Editing a minibinder against a response regulator domain

The binder covers a mostly helical surface, bordered by loops, where acidic side chains lie beside hydrophobic ones. This surface belongs to a response regulatory domain-containing protein from the Bacteroidota/Chlorobiota group.

Target sequence: MISKNIHILLADDDLTDCLLFQEALEELPVTATLTIVHNGDQVTKLLTKKGNKLPDVLFLDINMPRKNGFATLGEIKRTKKLEELPVIIFSTSNELEAVKRVYSDAAHYYICKPANFLQLKKVIYEALSLLTKQKKSMPLKENFMITGNSILIPDSNEN

Starting binder: MRIRSPERQEEVVRRLREAAERILGSPDVEVSFDEDGEVNVRVPDSGEDRQSFLKVVRKLYEELARQ

All structures and outcomes here are computed predictions, untested by experiment. The 67-residue binder meets the target with two helices. Every edit is to the binder, and each mutant is made from and compared with the running best, initially the starting design.

1. Problem: What follows from changing arginine 15 to asparagine and leucine 60 to tyrosine? In the first helix, Arg15 salt-bridges the target's Asp14, packs against Leu15 and hydrogen-bonds to Thr16; in the second, Leu60 touches the target's Leu15 and Leu19. Solution: The pair is predicted to be harmless, without gain, and is not kept. Asn15 only grazes the target's Thr16, while Tyr60 retains both leucine contacts, suggesting room for a ring.

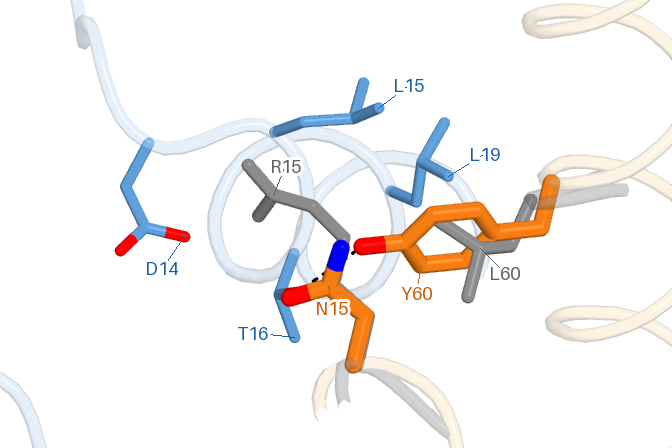
Arginine 15 to asparagine and leucine 60 to tyrosine (old side chains gray, new orange), with target Asp14, Leu15, Thr16 and Leu19 in blue. In every panel, a dashed line is a polar contact in that particular model; the discussion ignores those that don't recur across predictions.

2. Problem: What about glutamate 11 to arginine, at a first-helix position with no steady target contact? Solution: This charge reversal is predicted to be very harmful. Arg11 finds no lasting partner either, and the binder's Lys59 leaves the target's Gln22. The contacts do not explain so large a loss.

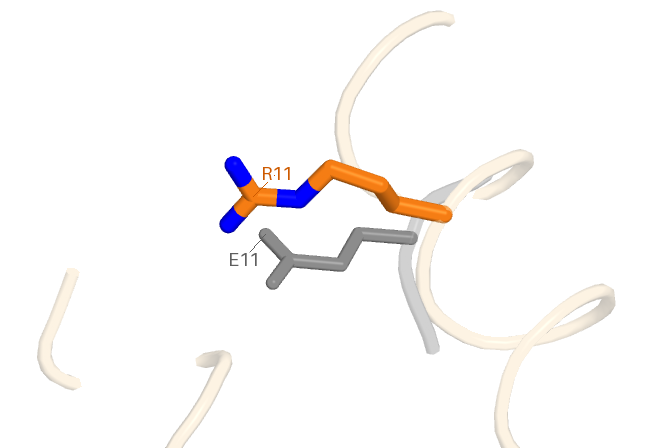
Glutamate 11 to arginine, with no target residue near enough to draw.

3. Problem: Glu48, in the second helix, also lacks a steady target contact. How does glutamate 48 to phenylalanine fare? Solution: The prediction is harmful. Phe48 gains no stable contact, so the interface offers no explanation.

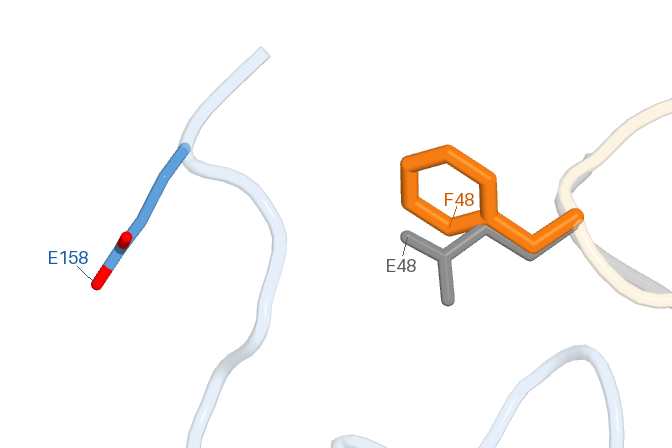
Glutamate 48 to phenylalanine, with target Glu158.

4. Problem: What happens with arginine 15 to aspartate plus lysine 55 to arginine? Arg15 holds the target's Asp14, Leu15 and Thr16, and Lys55, in the second helix, rests against the target's Glu23. Solution: The mutant is predicted to be neutral and is not kept. Asp15 merely brushes the target's Thr16, while Arg55 forms salt bridges with the target's Glu23 and Glu27. A loss and a gain may cancel.

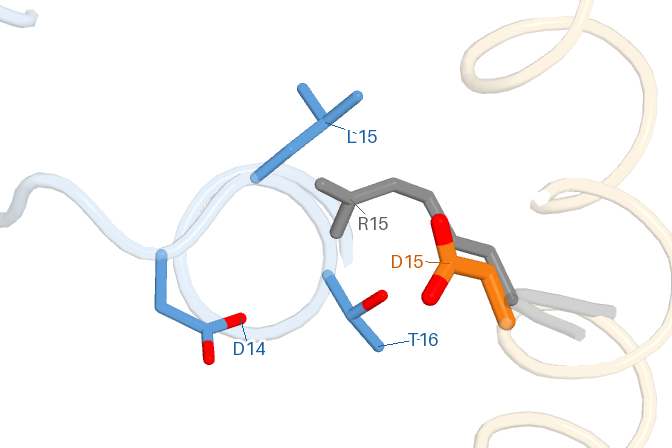
Arginine 15 to aspartate, with target Asp14, Leu15 and Thr16.

5. Problem: How do lysine 55 to proline and leucine 60 to phenylalanine fare? The old residues touch the target's Glu23 and its Leu15 and Leu19, respectively. Solution: Together they are predicted to be very harmful, and no reliable binding arrangement emerges. Helix-breaking proline is the likelier cause, since tyrosine was accommodated at 60, but neither edit is tested alone.

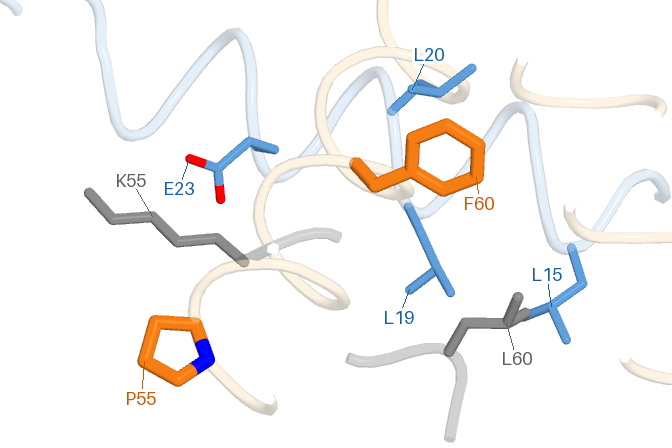
Lysine 55 to proline and leucine 60 to phenylalanine, overlaid on the earlier pose, with target Leu15, Leu19, Leu20 and Glu23.

6. Problem: What comes of isoleucine 23 to methionine with glutamate 63 to aspartate? Ile23, in the first helix, lies against the target's Leu20 and Phe117; Glu63, in the second, touches the target's Leu15. Solution: These edits are predicted to be harmful. Both positions keep their partners, but the binder's Ser52 loses the target's Phe117, and its Lys59 loses Gln22. Altered side-chain shapes may shift the packing.

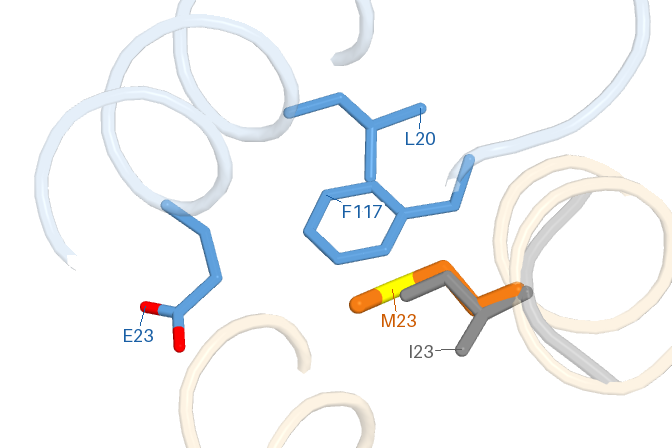
Isoleucine 23 to methionine, with target Leu20, Glu23 and Phe117.

7. Problem: And isoleucine 23 to glycine with leucine 64 to proline? Ile23 covers the target's Leu20 and Phe117, and Leu64, in the second helix, meets the target's Leu15. Solution: The predicted effect is very harmful, leaving the binder's placement uncertain. Each edit removes hydrophobic bulk and can destabilize a helix, so either could be responsible.

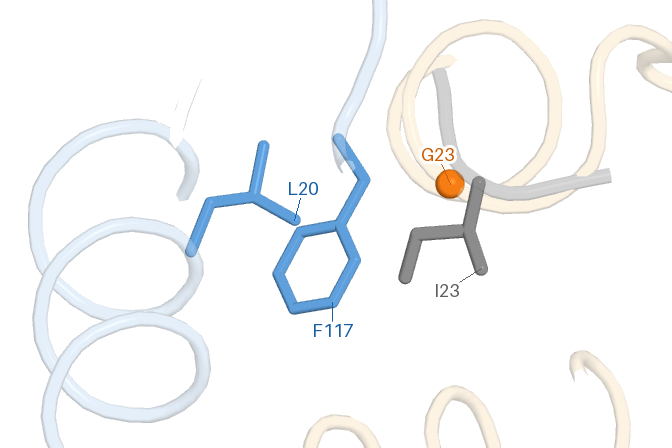
Isoleucine 23 to glycine, overlaid on the earlier pose, with target Leu20 and Phe117.

8. Problem: What do arginine 15 to glutamine and arginine 22 to glycine do? Arg15 engages the target's Asp14, Leu15 and Thr16. Arg22, in the same helix, salt-bridges the target's Asp17, touches Leu20 and shares a backbone hydrogen bond with Phe117. Solution: This mutant is predicted to be very harmful. Gln15 keeps only the hydrogen bond to the target's Thr16, and Gly22 barely reaches the surface. Because earlier mutants tolerated losing Arg15, glycine is the stronger suspect.

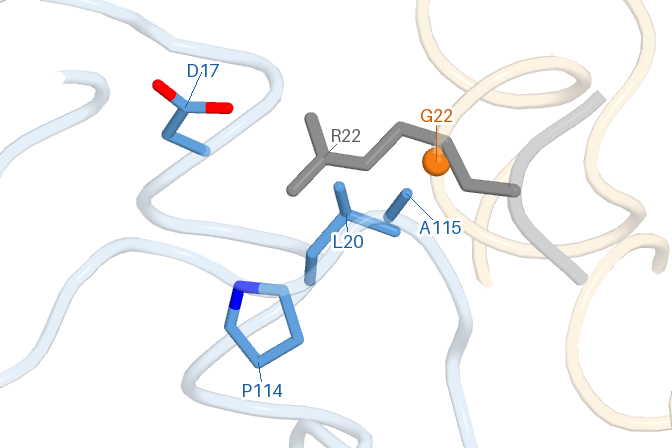
Arginine 22 to glycine, with target Asp17, Leu20, Pro114 and Ala115.

9. Problem: What results from arginine 15 to lysine plus lysine 59 to asparagine? Arg15 contacts the target's Asp14, Leu15 and Thr16. Lys59, in the second helix, lies along the target's Leu19 and Gln22 and salt-bridges its Glu23 and Glu26. Solution: The combination is predicted to be harmful. Lys15 just skims the target's Thr16, and Asn59 retains only Leu19. The lost salt bridges probably matter, though the edits are not separated.

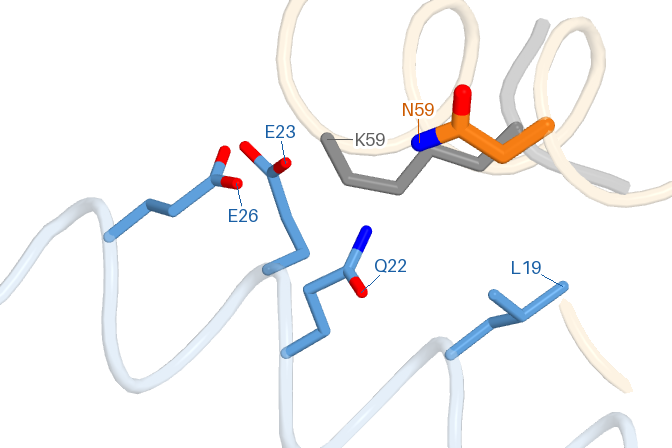
Lysine 59 to asparagine, with target Leu19, Gln22, Glu23 and Glu26.

10. Problem: How does arginine 22 to tyrosine fare, given that Arg22 contacts the target's Asp17, Leu20 and Phe117? Solution: It is predicted to be helpful and becomes the running best. Tyr22 packs against the target's Leu20, Pro114, Ala115, Asn116, Phe117 and Leu120, keeps the backbone bond to Phe117 and hydrogen-bonds to Pro114's backbone. Covering this largely nonpolar patch apparently outweighs the lost salt bridge.

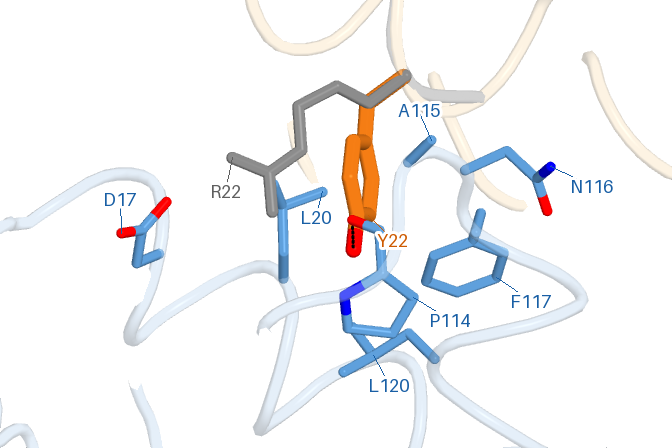
Arginine 22 to tyrosine, with target Asp17, Leu20, Pro114, Ala115, Asn116, Phe117 and Leu120.

11. Problem: What about aspartate 34 to alanine with lysine 55 to arginine? Asp34, in a strand, has no steady target contact; Lys55 touches the target's Glu23. Solution: Predicted to be helpful, both edits join Tyr22 in the running best. Ala34 also lacks a partner, whereas Arg55's broad, positive tip bridges the target's Glu23 and Glu27. That is a plausible source of the gain, but Ala34 may contribute.

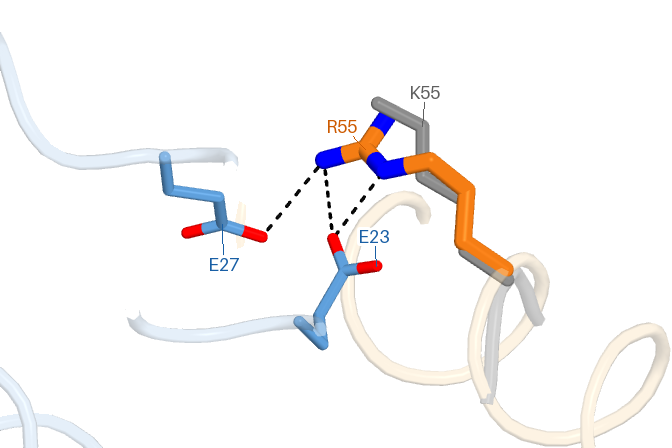
Lysine 55 to arginine, with target Glu23 and Glu27.

12. Problem: Arg55 now pairs with the target's Glu23 and Glu27. What does arginine 55 to aspartate do? Solution: The reversal is predicted to be harmful. Asp55 still touches the target's Glu23 but brings negative charge near both glutamates, probably replacing attraction with repulsion.

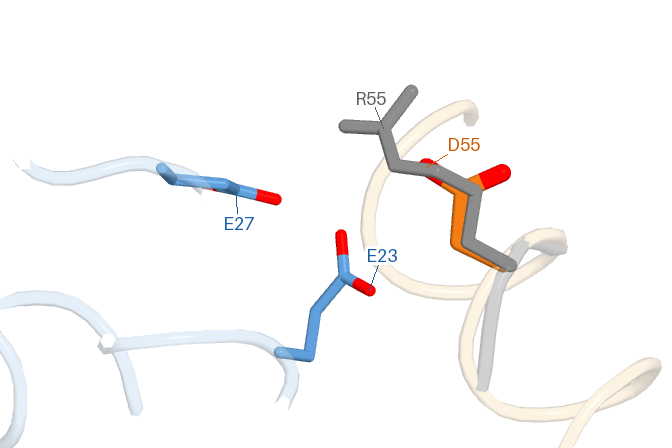
Arginine 55 to aspartate, with target Glu23 and Glu27.

13. Problem: What follows from isoleucine 23 to tyrosine, where Ile23 meets the target's Leu20 and Phe117? Solution: This edit is predicted to be very harmful, and the complex cannot be modelled with confidence. The ring may be too bulky for a space that suits isoleucine.

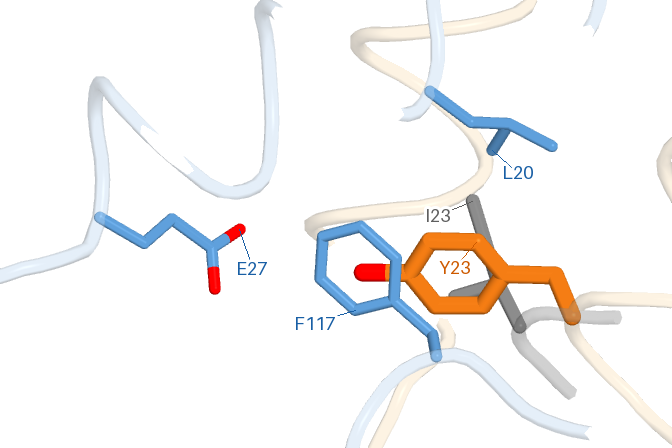
Isoleucine 23 to tyrosine, with target Leu20, Glu27 and Phe117.

14. Problem: How does serine 52 to lysine fare? Ser52, in the second helix, hydrogen-bonds to the target's Glu27 and touches Phe117. Solution: Here the prediction is very harmful. Lys52 keeps the target's Phe117 and salt-bridges Glu27, but the binder's Arg55, Val56 and Lys59 lose packing against the target's Glu23, Leu20 and Gln22, respectively. The longer side chain may wedge the helix away.

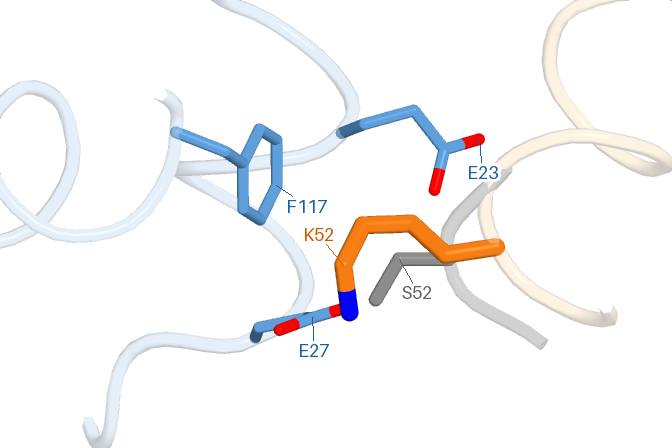
Serine 52 to lysine, with target Glu23, Glu27 and Phe117.

15. Problem: What happens with tyrosine 22 to threonine and isoleucine 23 to glutamate? Both old residues contact the target's Leu20 and Phe117, and Tyr22 also covers Pro114 through Asn116 and Leu120. Solution: The pair is predicted to be very harmful, yielding no dependable pose. Shrinking one side chain and charging the other probably spoils the hydrophobic packing, in unknown shares.

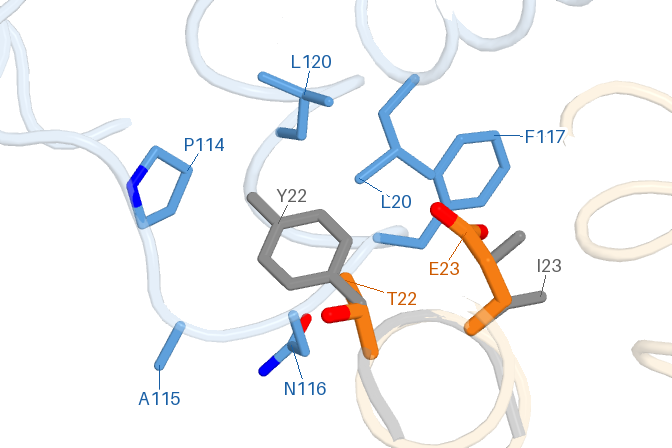
Tyrosine 22 to threonine and isoleucine 23 to glutamate, overlaid on the earlier pose, with target Leu20, Pro114 through Phe117 and Leu120.

16. Problem: What does tyrosine 22 to methionine do? Tyr22 covers the target's Leu20, Pro114 through Phe117 and Leu120, and hydrogen-bonds to the backbones of Pro114, Asn116 and Phe117. Solution: The swap is predicted to be harmless but no better, so Tyr22 stays. Met22 loses the target's Pro114 and the hydrogen bond to Asn116 but keeps the rest, suggesting that nonpolar coverage matters more than the hydroxyl.

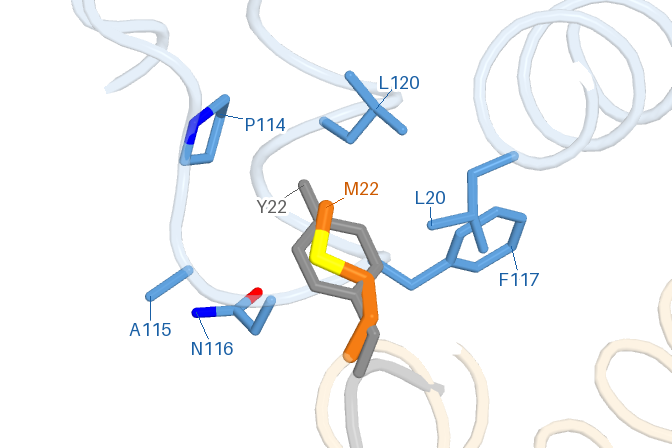
Tyrosine 22 to methionine, with target Leu20, Pro114 through Phe117 and Leu120.

The overall best is mutant 11, carrying Tyr22, Ala34 and Arg55. It is predicted to be far better than the start, with a confidently modelled interface.

Final binder: MRIRSPERQEEVVRRLREAAEYILGSPDVEVSFAEDGEVNVRVPDSGEDRQSFLRVVRKLYEELARQ

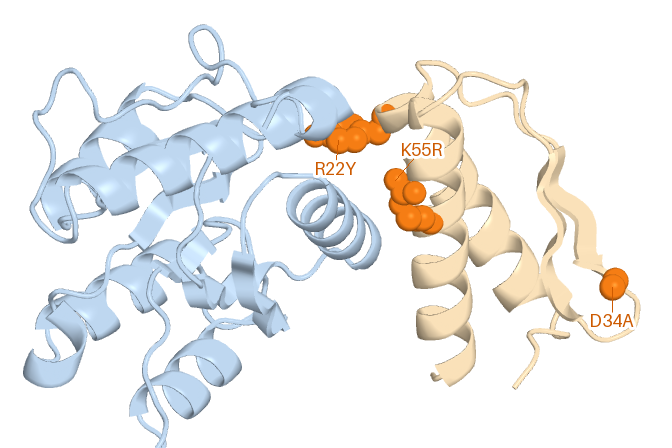
The final complex, with the target pale blue, the binder pale orange and side chains changed from the start as orange spheres.

The predictions favor a binder that covers the target's hydrophobic patch around Leu20 and Phe117 with a large, mostly nonpolar side chain at 22, tyrosine or methionine, beside isoleucine at 23. They favor a small residue at 52 and long, positive side chains at 55 and 59, facing the target's Glu23, Glu26 and Glu27. The binder's Val56, Leu60 and Leu64 supply further nonpolar packing, while its Arg15 appears replaceable.

The predictions disfavor tyrosine at 23, lysine at 52, negative charge at 55 and, judging from paired edits, glycine or proline in the contacting helices. They also favor keeping the binder's Glu11 and Glu48, although neither steadily touches the target.